The target is a TPR repeat protein region from Oscillatoriophycideae.

Target sequence: MGNAYYFLGQYEQAREYYQQSLAITREIGDRNGEASSYNNLGSVYNSLGQYEQAREYYQQSLAITREIGDRNGEANSYIGLGNAYYFLGQYEQAREYYQQSLAIFKEIGDKPGEAKALFNVDLCFKKVQ

Starting binder: MTEEEREQREADRRRFARAIAAGRRYAELVAEDSPPDDAEREPLIDEFAELLDELEESGSPSETIVARLFQFLQ

Every structure here is computed, and every verdict on binding comes from assessing those models rather than from measurement.

We begin with Y26F, R68W, F70I and Q74Y. The binder's Y26 hydrogen-bonds to target D122 and the backbone of L118 and F119. R68 grazes target Y11, F70 rests against target Y86, F87 and L123, and Q74 against target K116. If these mutations go in, binding is predicted to weaken. F26 lacks the hydroxyl and loses its hydrogen bonds, while I70 only skims the target. Those losses probably outweigh W68's new contact with target F7. The starting design remains our template, the best so far.

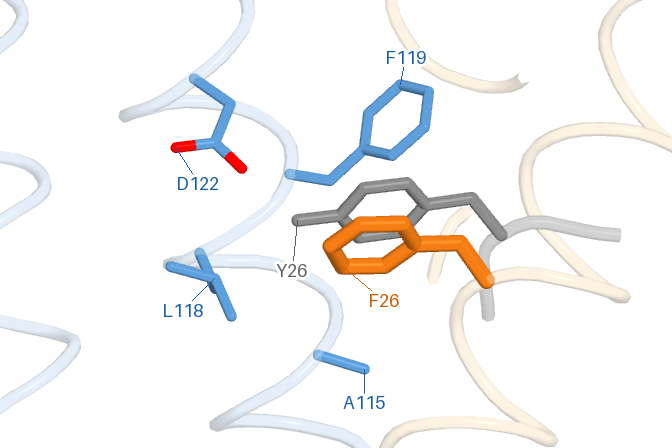
Y26F beside target L118, F119 and D122, with the old side chain gray, the new one orange and target residues blue. The close-ups each come from a single predicted structure, whose polar contacts are dashed; the discussion ignores those that don't recur across predictions.

Next come A27L, at an alanine that just reaches target A115, and Q74L, beside target K116. The predicted effect is improved binding. L27 lies against target A115 and K116, and L74 adds a contact with target F119. Both leucines plausibly help by covering more nonpolar surface. This mutant becomes the template.

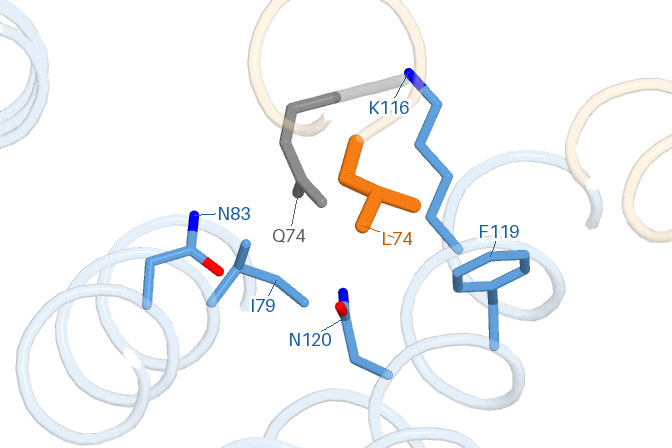
Q74L near target K116, F119 and N120.

Now consider E32T, I45L, L52N and Q71R. E32 brushes target K111, I45 sits against target F119, D122, L123 and K126, and L52 against target L123. Q71 hydrogen-bonds to target Y11 and the backbone of Y6. The takeaway from the model is that binding deteriorates sharply. No reliable complex emerges, so the cause is uncertain, though a polar asparagine seems a poor partner for target L123.

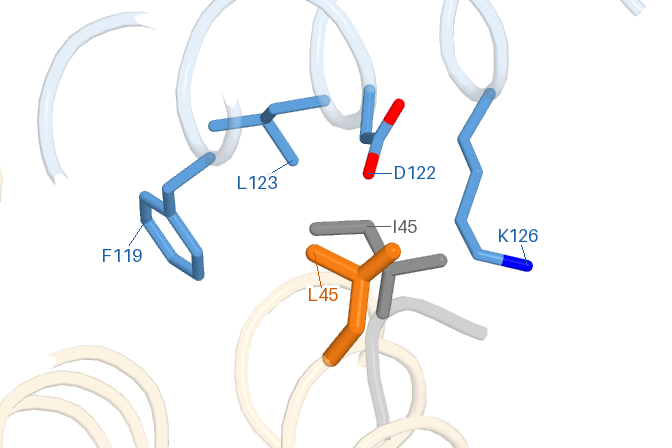
I45L with target F119, D122, L123 and K126.

Another mutant combines L27S, E63K, R68Y and Q71R. L27 and Q71 hold the contacts just described, E63 grazes target Y51, and R68 hydrogen-bonds to the backbone of target F7. These changes yield a much looser predicted binder. The pose shifts, S27, K63 and Y68 find no stable partners, and R71 keeps only a contact with target F7. The binder's Y26 also loses hydrogen bonds, suggesting the damage spreads beyond the mutated sites.

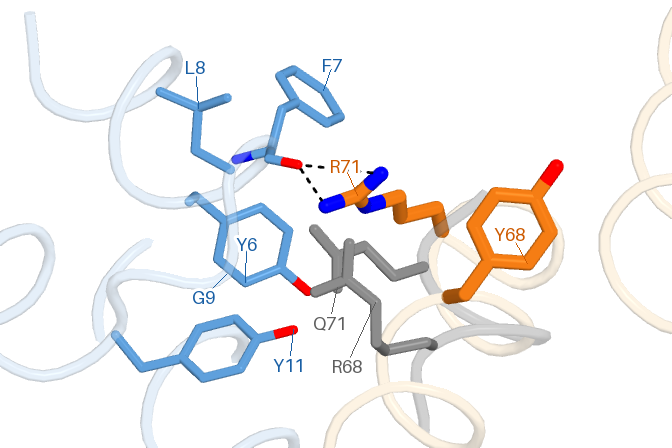
Q71R and R68Y near target Y6, F7 and Y11.

L27W, I45M, E63V and L74N alter both added leucines, which touch target A115, K116 and F119, along with I45 by target L123 and E63 by target Y51. If they are introduced, binding is expected to weaken greatly. The model cannot place the binder with confidence. Tryptophan may be too bulky at 27, or asparagine too polar at 74. The template is unchanged.

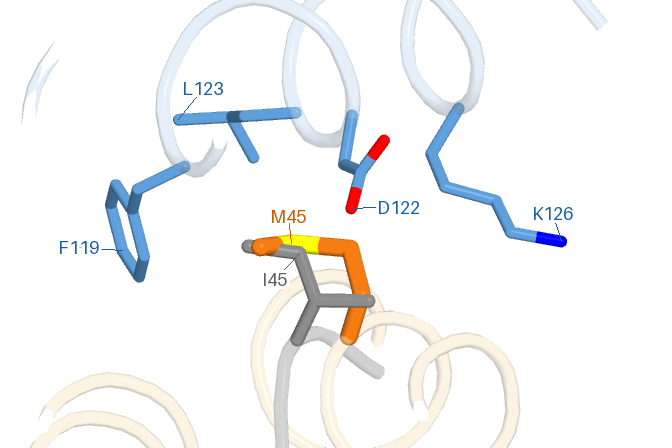
I45M among target F119, D122, L123 and K126.

The next mutant pairs I45M with A67E. I45 contacts target F119, D122, L123 and K126, while A67 only brushes target S47 and F87. The computed effect is better binding. M45 keeps the same partners, and E67 hydrogen-bonds to target Y51 while lying against it and F87. Glutamate's reach is a plausible source of the gain, though methionine may contribute and evidently isn't harmful in every setting. Both carry forward.

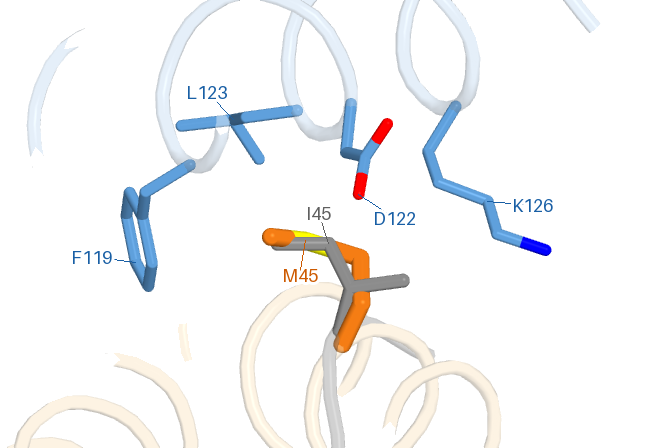
I45M and the neighboring target residues F119, D122, L123 and K126.

A11I changes a residue with no stable target contact, and R68M replaces an arginine now hydrogen-bonded to target Y11. Here's the predicted takeaway: binding deteriorates badly. Neither new residue engages the target, and nearby V66, E67 and Q71 on the binder lose contacts. Arginine may steady this stretch of helix on the target, although an indirect effect of A11I is possible.

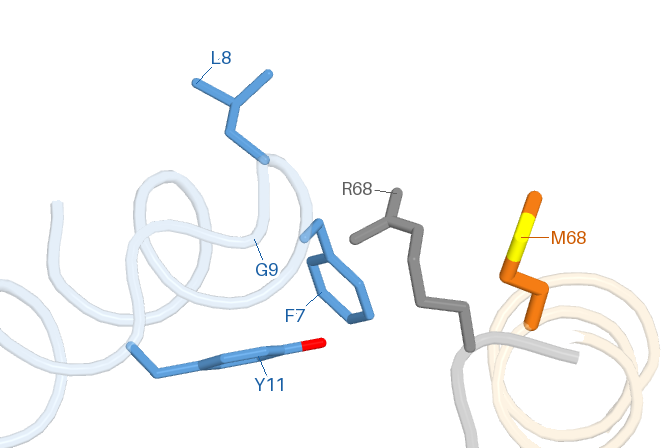
R68M near target F7, L8, G9 and Y11.

Then come E32Y, M45S, F48V and F70Y. E32 skims target K111, while M45 and F48 share target F119 and L123, and F70 meets target Y86, F87 and L123. The combination gives a far looser binder in the prediction, with no trustworthy pose. Shrinking both 45 and 48 probably strips nonpolar cover from the center of the interface.

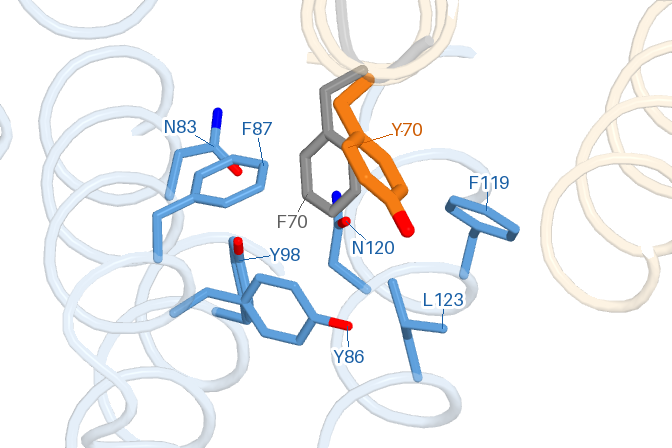
F70Y with target Y86, F87, F119 and L123.

V30I enlarges a valine touching target A115 and L118, and D46L removes a salt bridge to target K126. With both in place, predicted binding falls steeply, and the binder has no dependable placement. Leucine cannot pair with lysine's charge, and isoleucine may crowd a snug site, but their effects can't be separated.

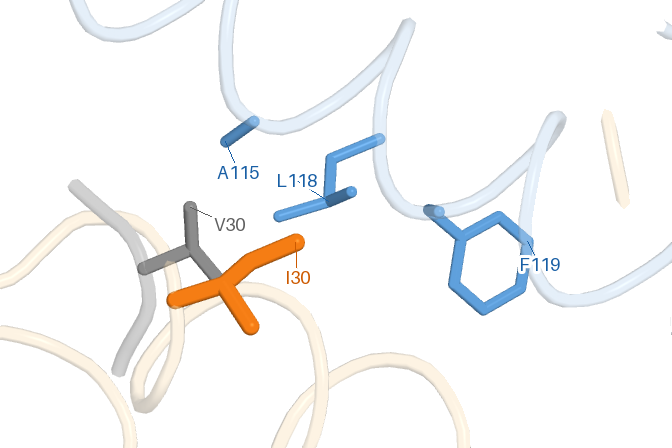
V30I beside target A115, L118 and F119.

Next are E42K, F48L, D53G and L74V. E42 and D53 form salt bridges with target K126 and K127 respectively. F48 contacts target F119 and L123, and L74 target K116 and F119. The modelled effect is greatly reduced binding, again without a credible complex. K42 would put positive charge near a target lysine, and glycine tends to destabilize helices, so either could contribute. We keep the template.

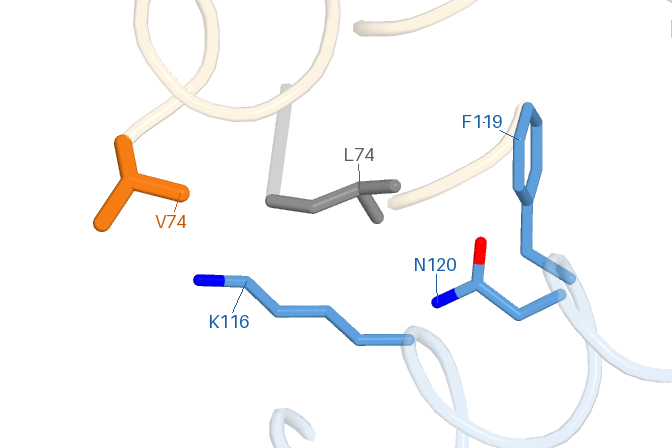
L74V near target K116, F119 and N120, with the mutant overlaid on the earlier design's pose.

Now take D33S, T64L, I65E and Q71M. D33 and I65 have no stable target partners, T64 grazes target S47, and Q71 hydrogen-bonds to target Y11 and the Y6 backbone. The takeaway is that predicted binding improves. In a shifted pose, M71 nestles among target N83, Y86, F87 and N120, L64 meets target F87, and the backbone of S33 hydrogen-bonds to target K111. E65 stays unengaged, and the binder's E67 now hydrogen-bonds to target Y86. Better coverage of these aromatic rings seems to outweigh the lost salt bridge between binder D53 and target K127. All four mutations enter the template.

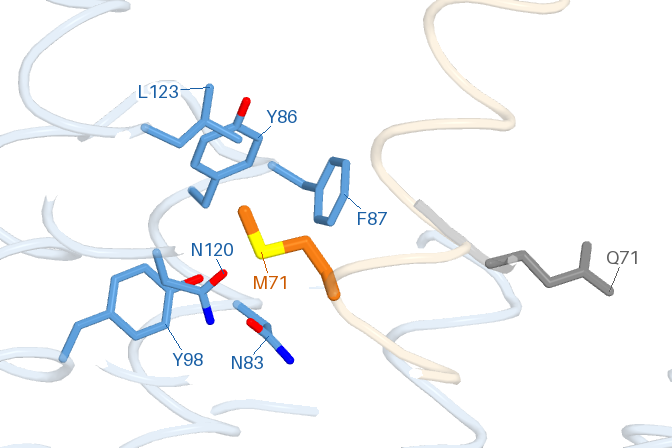
Q71M among target N83, Y86, F87 and N120, with the old binder overlaid on the new pose.

The following mutant carries S34T, D46E, M71W and F72W. S34 brushes target K111, D46 pairs with target K126, M71 occupies its new site, and F72 lies against target N46, N83 and F87. These mutations yield a much weaker predicted binder. T34 and E46 preserve their contacts, but the pose shifts, W71 moves to target Y6 and F7, and W72 disengages. The tryptophans are probably too large for the space around target N83 and F87.

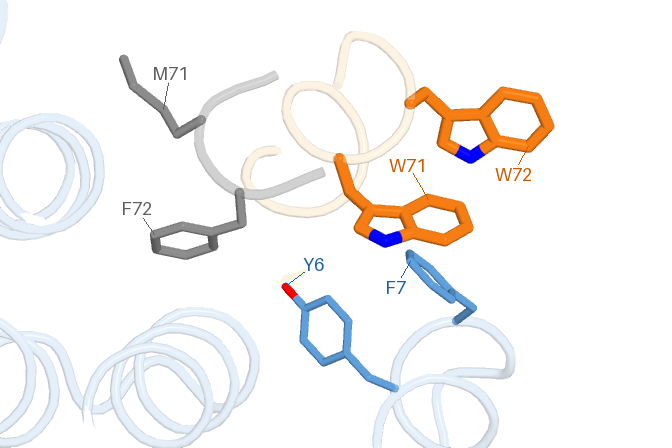
M71W and F72W with target Y6 and F7, with the old binder overlaid on the new pose.

S33T and E63M change the serine whose backbone bonds to target K111 and a glutamate just touching target K127. If they are introduced, binding is predicted to weaken. Neither replacement holds a contact, and although the binder's S34 picks up target K111, its M71 loses target N83. Threonine's branching may reshape the loop, or the negative charge at 63 may have been useful.

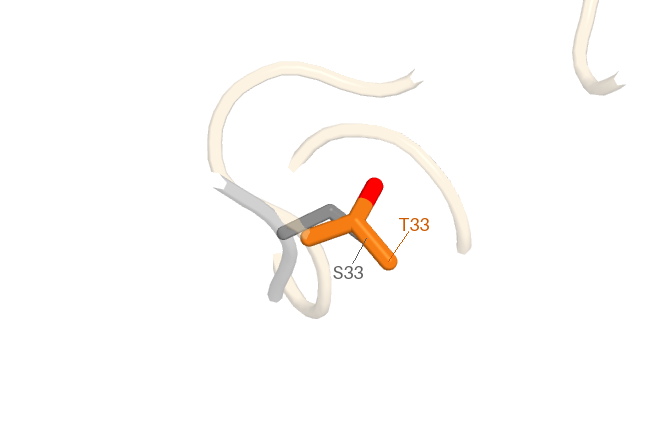
S33T, with no target residue close enough to draw.

Next we have Y26F, M45V, E63W and L64F. Y26 hydrogen-bonds to target D122 and the L118 backbone, M45 spans target F119 to K126, E63 skims target K127, and L64 touches target F87. The predicted effect is a large drop in binding. F26 again loses its hydrogen bonds, V45 no longer reaches target K126, W63 finds no partner, and F64 trades target F87 for Y51. The repeat suggests the hydroxyl at 26 matters, though Y26F is never tested alone.

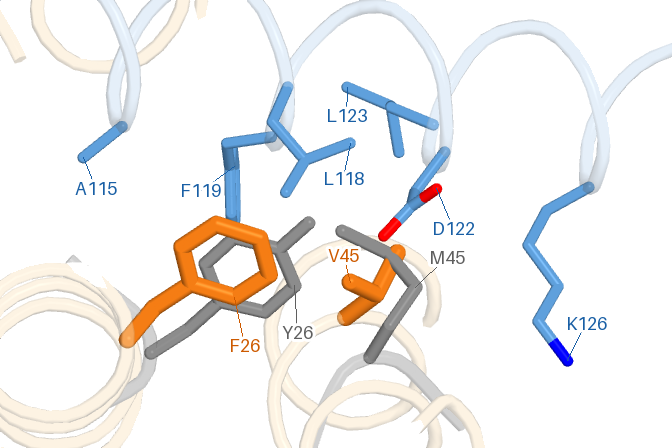
Y26F and M45V beside target L118, F119, D122 and K126.

R68M and F70M act on an arginine that now touches target F87 and bonds to the S47 backbone, and a phenylalanine against target F119. Here's what the model says: binding deteriorates. Neither methionine engages, and the pose shifts. Salt bridges to target K127 return, but binder E67 loses target Y86. Methionine apparently can't stand in for arginine's hydrogen bonding, and may also cover less than the ring at 70.

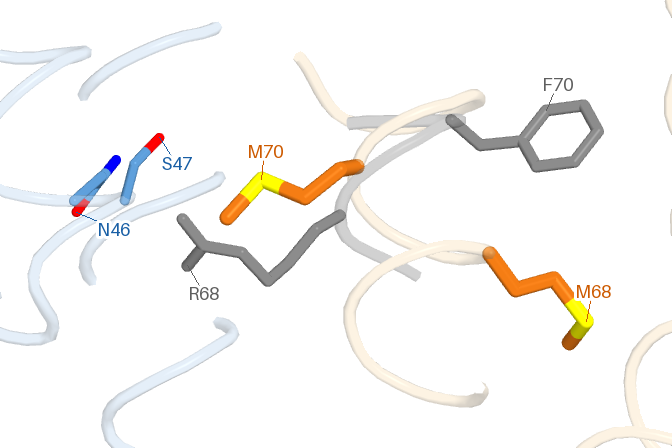
R68M and F70M with target N46 and S47, with the old binder overlaid on the new pose.

S33W and F72S replace the serine by target K111 and the phenylalanine against target N46, N83 and F87. Together they give a far looser predicted binder with no settled pose. Serine would leave much of the ring's space empty, and tryptophan could disrupt the loop.

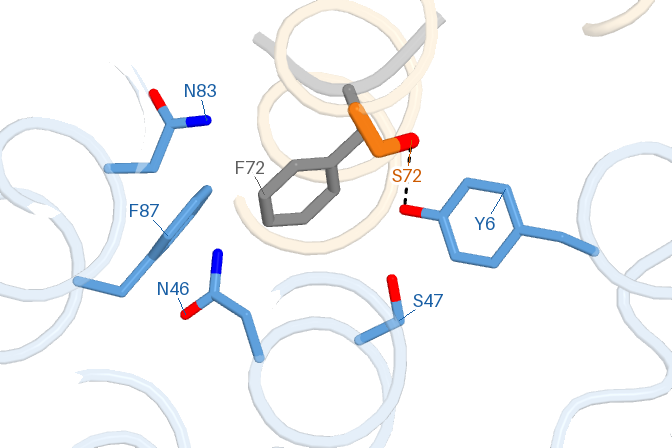
F72S near target N46, S47, N83 and F87.

M45L and E67A change the methionine spanning target F119 to K126 and a glutamate that hydrogen-bonds to target Y86 and pairs with K127. If both go in, binding is expected to weaken greatly. L45 keeps the same partners, but A67 can make neither polar bond. The pose shifts and binder Y26 loses target L118. The missing glutamate is the likelier cause, though it isn't isolated.

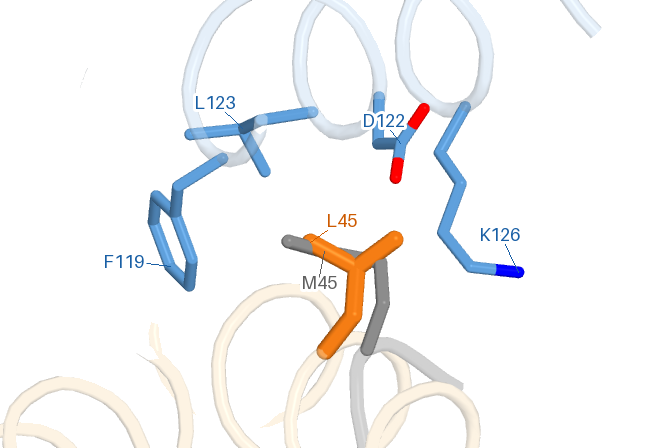
M45L with target F119, D122, L123 and K126.

The best design is therefore the template carrying A27L, D33S, I45M, T64L, I65E, A67E, Q71M and Q74L. It is predicted to bind far better than the start, with a confidently modelled interface.

Final binder: MTEEEREQREADRRRFARAIAAGRRYLELVAESSPPDDAEREPLMDEFAELLDELEESGSPSELEVERLFMFLL

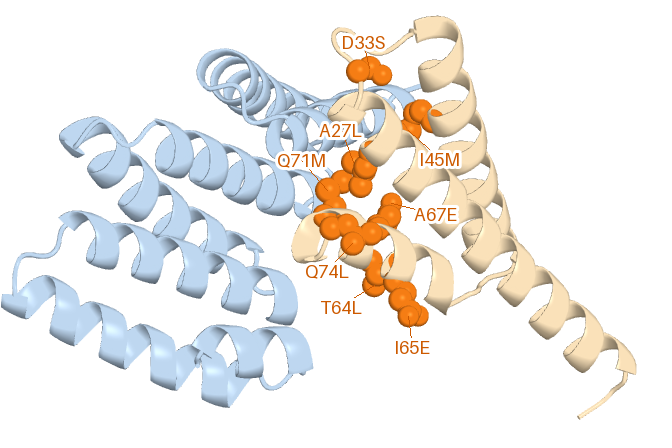
The final complex, with the target pale blue, the binder pale orange and side chains that differ from the start as orange spheres.

The predictions favor nonpolar cover over two patches of this target. Around target A115, L118, F119 and L123, the binder uses leucine at 27, valine at 30, methionine at 45 and phenylalanines at 48 and 70. Around target N83, Y86 and F87, it uses leucine at 64, flexible methionine at 71 and phenylalanine at 72.

Polar partners appear to hold that arrangement in place. The models favor tyrosine at binder position 26 and arginine at 41 for target D122, an acid at 46 for target K126, and glutamate at 67 for target Y86 and K127. Arginine at 68 bonds to the target S47 backbone, and serine at 33 accompanies a backbone bond to target K111.

The predictions disfavor shrinking the central nonpolar residues, putting tryptophans at 71 and 72, and removing the polar groups at 26, 67 or 68. Restoring salt bridges from binder D53 and E56 does not appear to make up for a disturbed fit around target Y86 and F87. Since mutations always come in groups here, each preference for a single position remains an inference.